Target, a CSD (cold-shock domain) containing protein: MADSGTVKWYNATKRFGFITSDKGGEDLFVHTDEIKTNDRTLMEGQRVTFNITQGRKGQQASNVTVVG

Starting binder, a 126-residue nanobody: EVQLVESGGGLVQPGGSLRLSCAASGRLSDYELIAWYRQAPGKGRELVAGIVLGKFKIYADSVKGRFTISRDNAKNTLYLQMNSLRPEDTAVYYCVASNDLTFLVEDEVDEDLFYWGQGTLVTVSS

The site lies mostly on the target's strands, where Trp9, Phe16, Phe18, Phe29 and His31 form an aromatic patch. Around it are charged residues, including Lys8, Lys14, Arg15, Glu26, Asp27, Arg56 and Lys57. The nanobody's CDR2 covers the Trp9 and Phe18 side, while CDR3 covers Phe16, Phe29 and His31. Numbering is sequential along each chain, with no antibody scheme. All structures and binding effects here are computed, and would take experiments to confirm.

Each round modifies the incumbent, the best design so far. Round 1 puts L104Y and V105Y into the starting design, and the prediction is a large loss in affinity. In the original CDR3, Leu104 rests on the target's Phe16 and Phe29, and Val105 on its Arg15, Phe16 and His31. With two tyrosines, no reliable binding pose emerges. Two bulky, hydroxyl-tipped rings may be too much here, though their effects can't be separated.

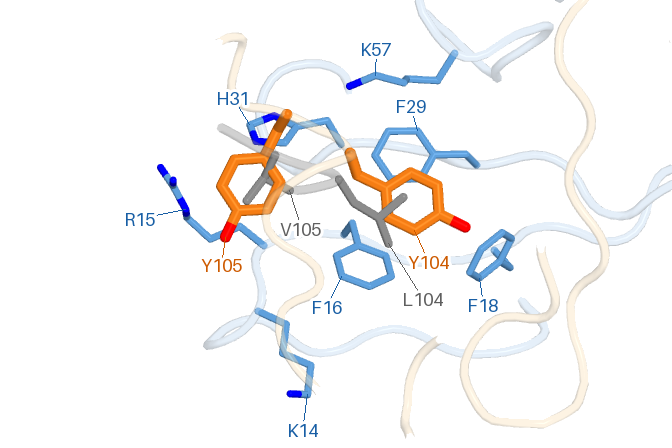
L104Y and V105Y, with old side chains in gray, new ones in orange, and target residues including Phe16, Phe29 and His31 in blue. The close-ups each come from a single predicted structure, whose polar contacts are dashed; the discussion ignores those that don't recur across predictions.

Round 2 tries E108D, which is predicted to enhance affinity. Neither Glu nor the shorter Asp keeps a steady target contact from this CDR3 position. Elsewhere, binder Lys64 gains packing against target Gln59, and binder Phe103 loses a backbone hydrogen bond to target Lys57. These shifts don't really explain the gain, but Asp108 carries forward.

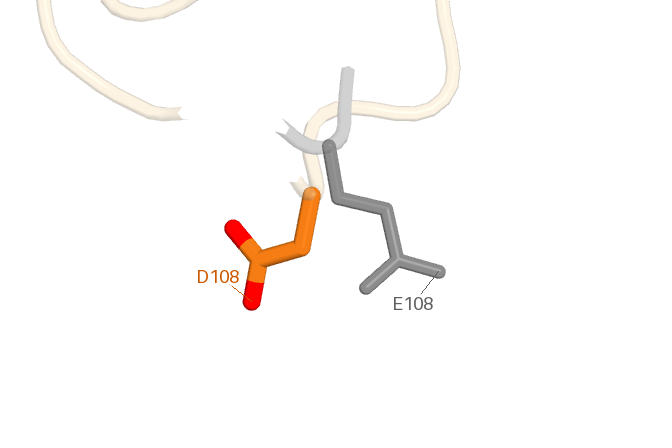
E108D, with no target residue near enough to draw.

In round 3, the binder with Y59R is expected to bind about as tightly as the incumbent. Tyr59 in CDR2 lies against target Glu26. Arg makes a salt bridge there instead, while the binder's Lys57 loses its own contact with Glu26. An exposed ion pair often barely repays the cost of shedding water, which may apply here. Tyr59 stays.

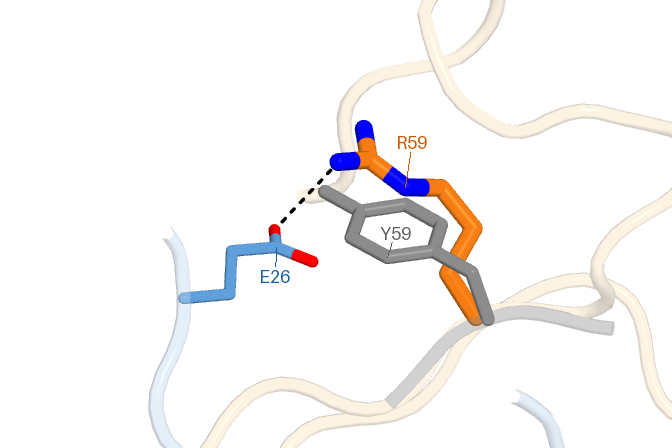
Y59R beside target Glu26.

Round 4 combines K55R and L104W, for a computed gain in affinity. In CDR2, Lys55 has no steady contact, and Arg only grazes target Lys8 and Trp9. In CDR3, Leu104 touches target Phe16, Phe29 and Lys57, whereas Trp concentrates on that lysine, with packing and a backbone hydrogen bond. Binder Glu106 also picks up a hydrogen bond to target His31, though it nears the like-charged Asp33, and a few other packing contacts go.

An indole offers a broad face for a lysine to lie along, so Trp looks the likelier contributor, but this round can't establish that. Both substitutions join the incumbent.

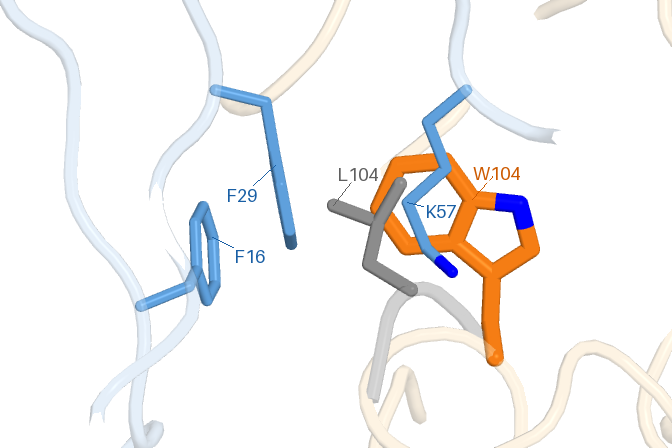
L104W with target Phe16, Phe29 and Lys57.

Round 5 pairs V52W with V105I, a mutant predicted to be strongly affinity-reducing. Val52 in CDR2 touches target Phe16 and Phe18, and Trp keeps only Phe18. Ile105 adds target Phe29 and His31 to the valine's contacts, but binder Glu106 loses its hold on His31. The extra bulk plausibly disturbs a close fit, through either substitution or both. Neither is kept.

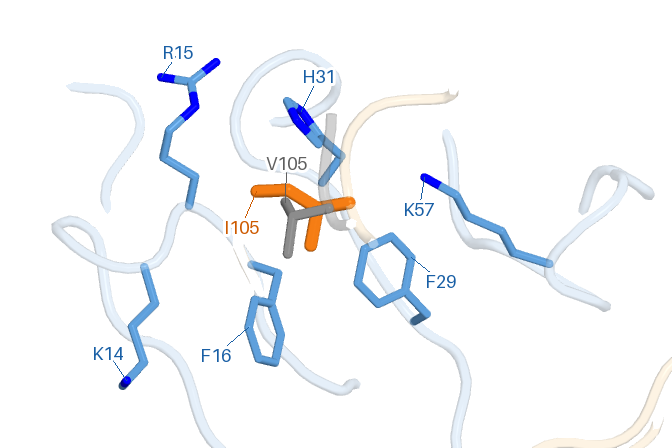
V105I among target residues including Arg15, Phe16, Phe29 and His31.

With Y59R and V105M, the round 6 binder is expected to bind less tightly than the incumbent. Arg59 again pairs with target Glu26. Met105 keeps target Phe16 and reaches Phe29, His31 and Lys57, but gives up Arg15, while binder Glu111 gains a salt bridge to target Arg56. Since Y59R alone looks neutral in an earlier background, suspicion falls on Met. The pair is dropped despite its added contacts.

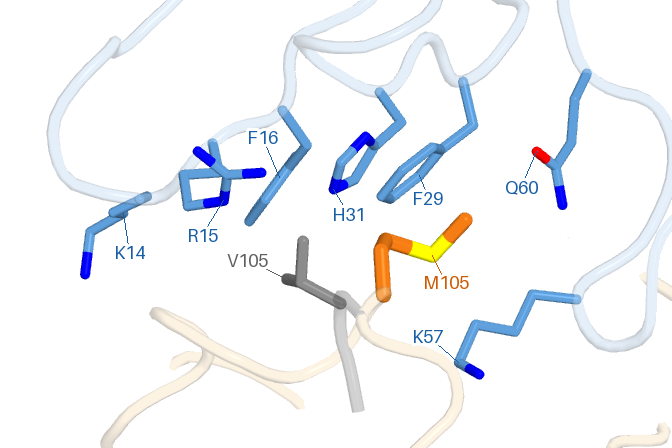
V105M with target residues including Arg15, Phe16, Phe29, His31 and Lys57.

Round 7 tests F56Y and gives a large predicted loss in affinity. Phe56 in CDR2 nestles among target Lys8, Trp9, Phe18 and Asp27, and Tyr retains all but Asp27. That is a small visible change for such a penalty. The added hydroxyl may lack room, or be partly buried without a good partner.

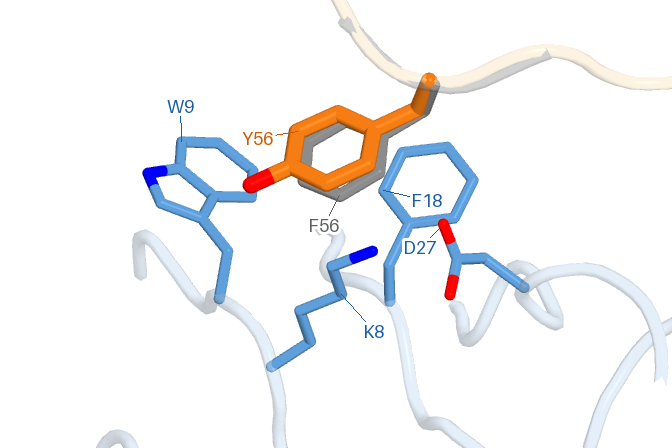
F56Y amid target Lys8, Trp9, Phe18 and Asp27.

Round 8's L53G is computed to be sharply affinity-reducing. The incumbent's Leu53, also in CDR2, lies across target Trp9 and Phe16, and the Gly variant can't be placed on the target with confidence. Glycine removes the nonpolar cover for those rings and may also loosen the loop.

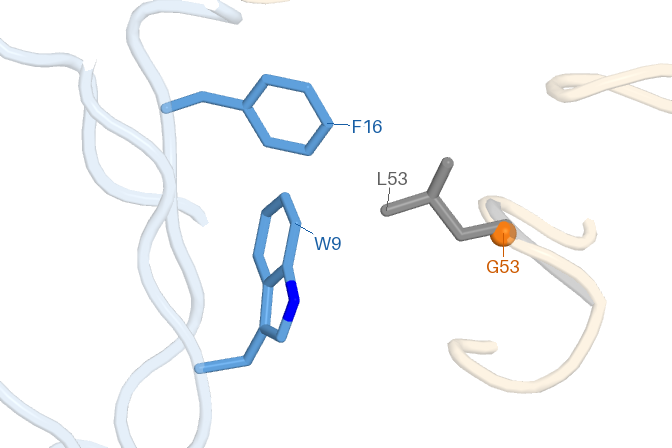
L53G laid onto the earlier design's pose, with target Trp9 and Phe16.

The binder with F56M, in round 9, is expected to bind far more weakly than the incumbent. In place of the phenyl ring's contacts with target Lys8, Trp9, Phe18 and Asp27, there is no dependable pose. Met is hydrophobic too, so the position seems to need the shape of a flat, rigid ring as well.

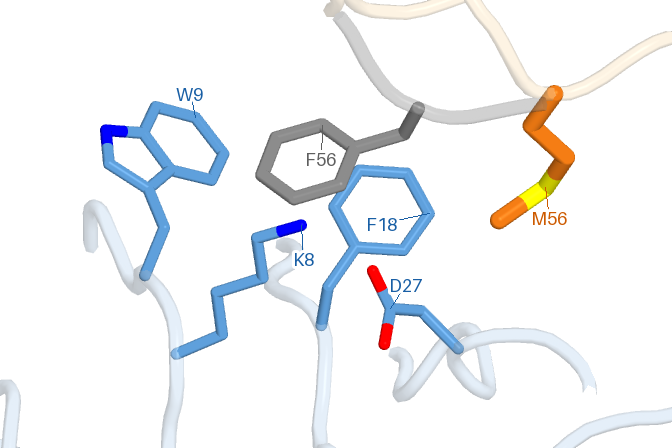
F56M with target Lys8, Trp9, Phe18 and Asp27.

Round 10 tries L53R, and predicted affinity drops steeply. Arginine can stack on aromatic rings such as target Trp9 and Phe16, the leucine's partners, yet no convincing complex results. A likely difficulty is putting a positive charge on a nonpolar spot close to target Lys14.

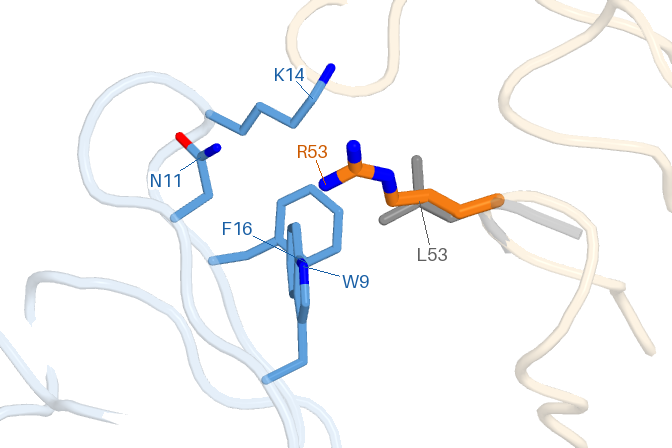
L53R laid onto the earlier design's pose, with target Trp9, Asn11, Lys14 and Phe16.

Round 11 makes W104Q, modelled as strongly affinity-reducing. Trp104 supplies packing and a backbone hydrogen bond to target Lys57, while the Gln variant has no well-defined binding mode. Gln can form hydrogen bonds, but its small polar amide presumably can't replace the indole's surface.

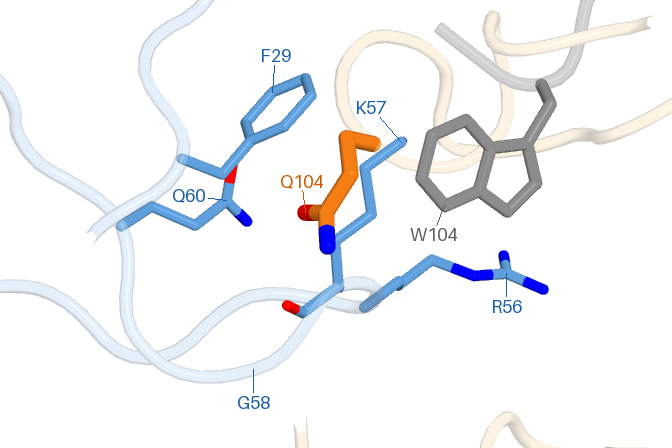
W104Q laid onto the earlier design's pose, with target residues including Phe29, Arg56 and Lys57.

In round 12, the binder with Y59H is expected to bind more tightly than the incumbent. His preserves the tyrosine's packing against target Glu26 and adds a hydrogen bond to it. Binder Val105 also gains a backbone hydrogen bond to target Lys57. Given that Arg brings no predicted benefit here, a compact, well-placed donor seems to matter more than charge. His59 carries forward.

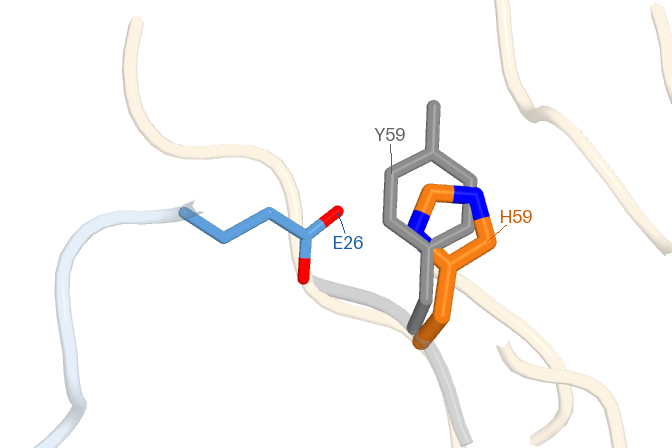
Y59H beside target Glu26.

Round 13, W104E, comes out as a large computed loss in affinity. In the current incumbent, Trp104 contacts both Phe29 and Lys57 of the target. Glu leaves them for a backbone hydrogen bond to target Arg15, and CDR3 rearranges: Thr102 and Phe103 move onto target Lys14, while Val105 loses target Arg15 and Phe16. This suggests that a nonpolar residue at 104 keeps the loop in register.

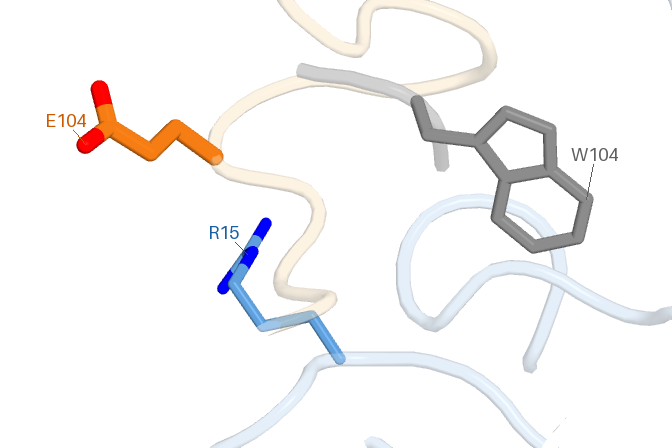
W104E with target Arg15, the old binder laid onto the new pose.

Round 14's mutant is I58W, predicted to reduce affinity severely. Ile58 in CDR2 sits on target Phe18, whereas Trp only brushes target Glu26 and Lys57. Binder Leu47, Phe56 and Asp61 lose packing against target Lys57, Asp27 and Gln54, respectively. The indole probably doesn't fit, and new contacts, including a salt bridge from binder Lys64 to target Glu26, don't compensate.

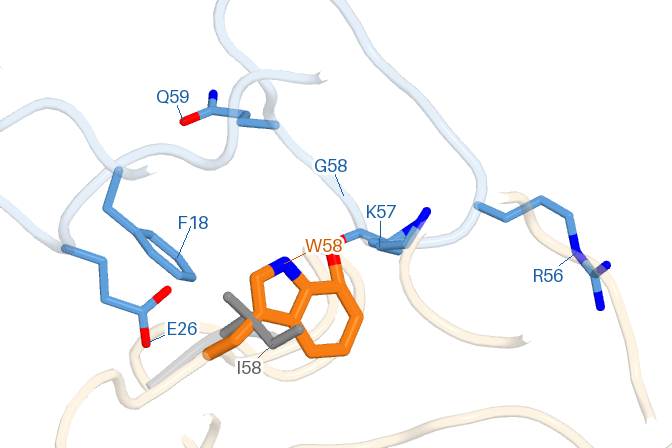
I58W with target residues including Phe18, Glu26 and Lys57.

With L53S in round 15, the binder is expected to hold the target far less tightly than the incumbent does. Removing the leucine from target Trp9 and Phe16 again leaves the pose uncertain. Gly, Arg and Ser all fare this way, so lost hydrophobic packing is a simpler explanation than flexibility or charge alone.

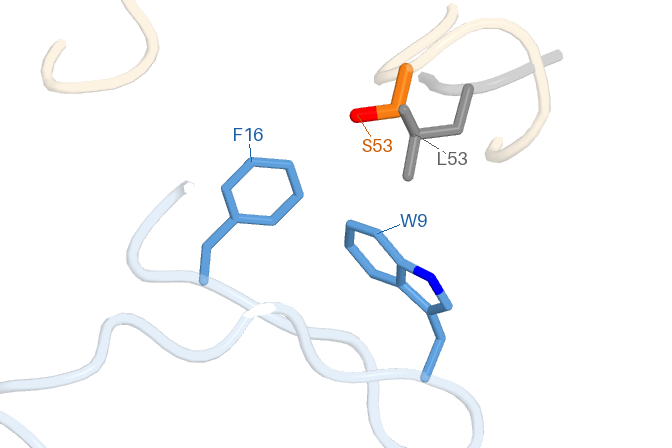
L53S with target Trp9 and Phe16.

Round 16 makes the reversion W104L, for a predicted loss in affinity. Leu settles on target Phe16 and Phe29 instead of Phe29 and Lys57. The backbone hydrogen bonds from binder positions 104 and 105 to that lysine disappear, as does the bond from binder Glu106 to target His31. Arg55 is still present, so this isolates a benefit from Trp104. Leu costs less than Gln or Glu, consistent with nonpolar packing doing part of the job.

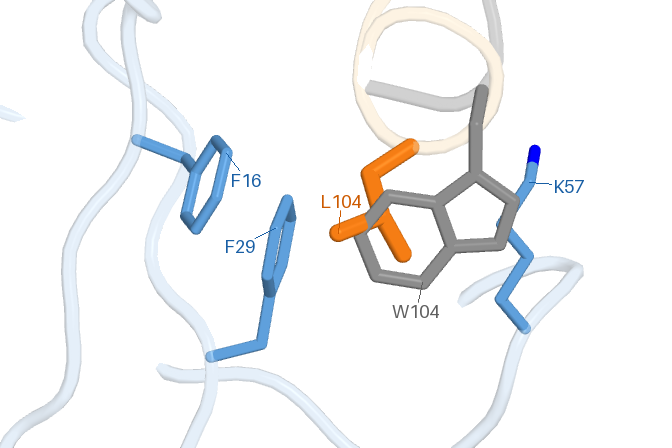
W104L with target Phe16, Phe29 and Lys57.

Round 17 tries V52L, computed to be strongly affinity-reducing. Leu touches target Phe16 and Phe18 just as Val does. However, binder Phe56 loses target Asp27 and binder Val105 loses its hydrogen bond to target Lys57, while binder Leu53 picks up target Lys14. One extra carbon may be enough to shift the neighbouring contacts.

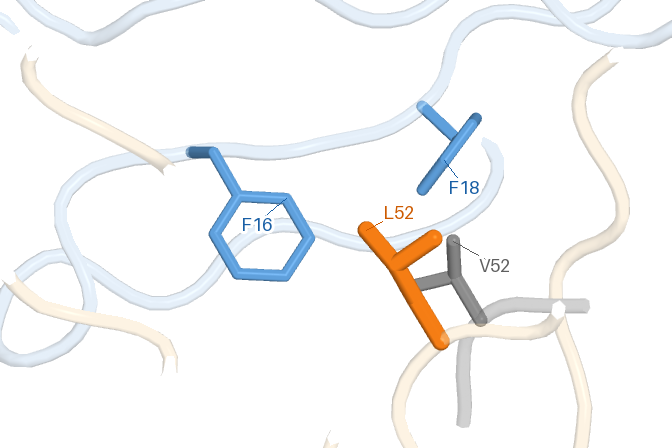
V52L against target Phe16 and Phe18.

In round 18, the binder with K57T and H59Y is expected to bind more weakly than the incumbent. At binder position 57, Lys and Thr alike only skim target Glu26 and Asp27. Tyr59 still rests on Glu26 but lacks the histidine's hydrogen bond, and binder Phe56 loses Asp27. Undoing round 12 could account for the drop, though the effect of K57T isn't isolated.

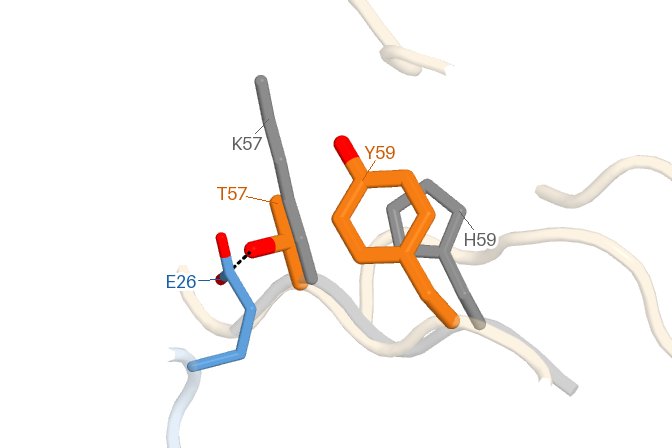
K57T and H59Y with target Glu26.

The best design overall is the one from round 12, carrying K55R, Y59H, L104W and E108D. It has a confidently modelled interface and is predicted to bind far better than the starting nanobody.

Final sequence: EVQLVESGGGLVQPGGSLRLSCAASGRLSDYELIAWYRQAPGKGRELVAGIVLGRFKIHADSVKGRFTISRDNAKNTLYLQMNSLRPEDTAVYYCVASNDLTFWVEDDVDEDLFYWGQGTLVTVSS

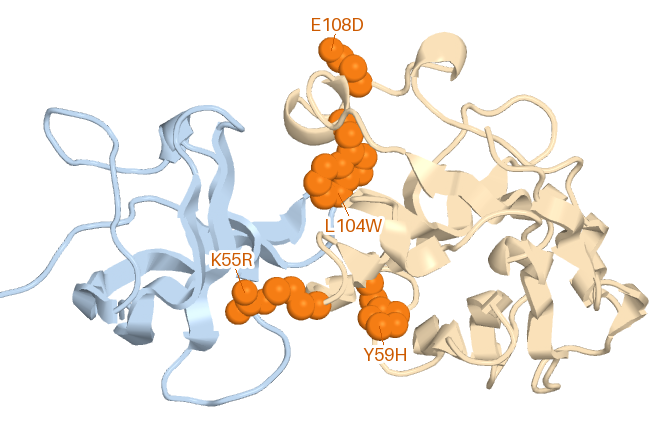
The whole final complex, with the target in pale blue, the binder in pale orange, and side chains that differ from the start as orange spheres.

For this target, the predictions favor a closely fitted hydrophobic CDR2 over the target's Trp9, Phe16 and Phe18. On the binder, that means a small branched Val at 52, Leu at 53, a plain phenyl ring at 56 and Ile at 58. In CDR3 they favor Trp at 104, against target Phe29 and Lys57, with Val beside it at 105, although larger residues at 105 are tested only alongside other substitutions. At the rim, they prefer a His at binder position 59 that hydrogen-bonds to target Glu26. Binder Asp108 helps for unclear reasons, and Arg55 has no demonstrated benefit of its own.

The predictions argue against extra bulk at binder positions 52 and 58, tiny or polar residues at 53, Tyr or Met at 56, and Gln or Glu at 104. An added salt bridge at the edge is no assurance of better predicted binding, so preserve the fit over the aromatic patch first.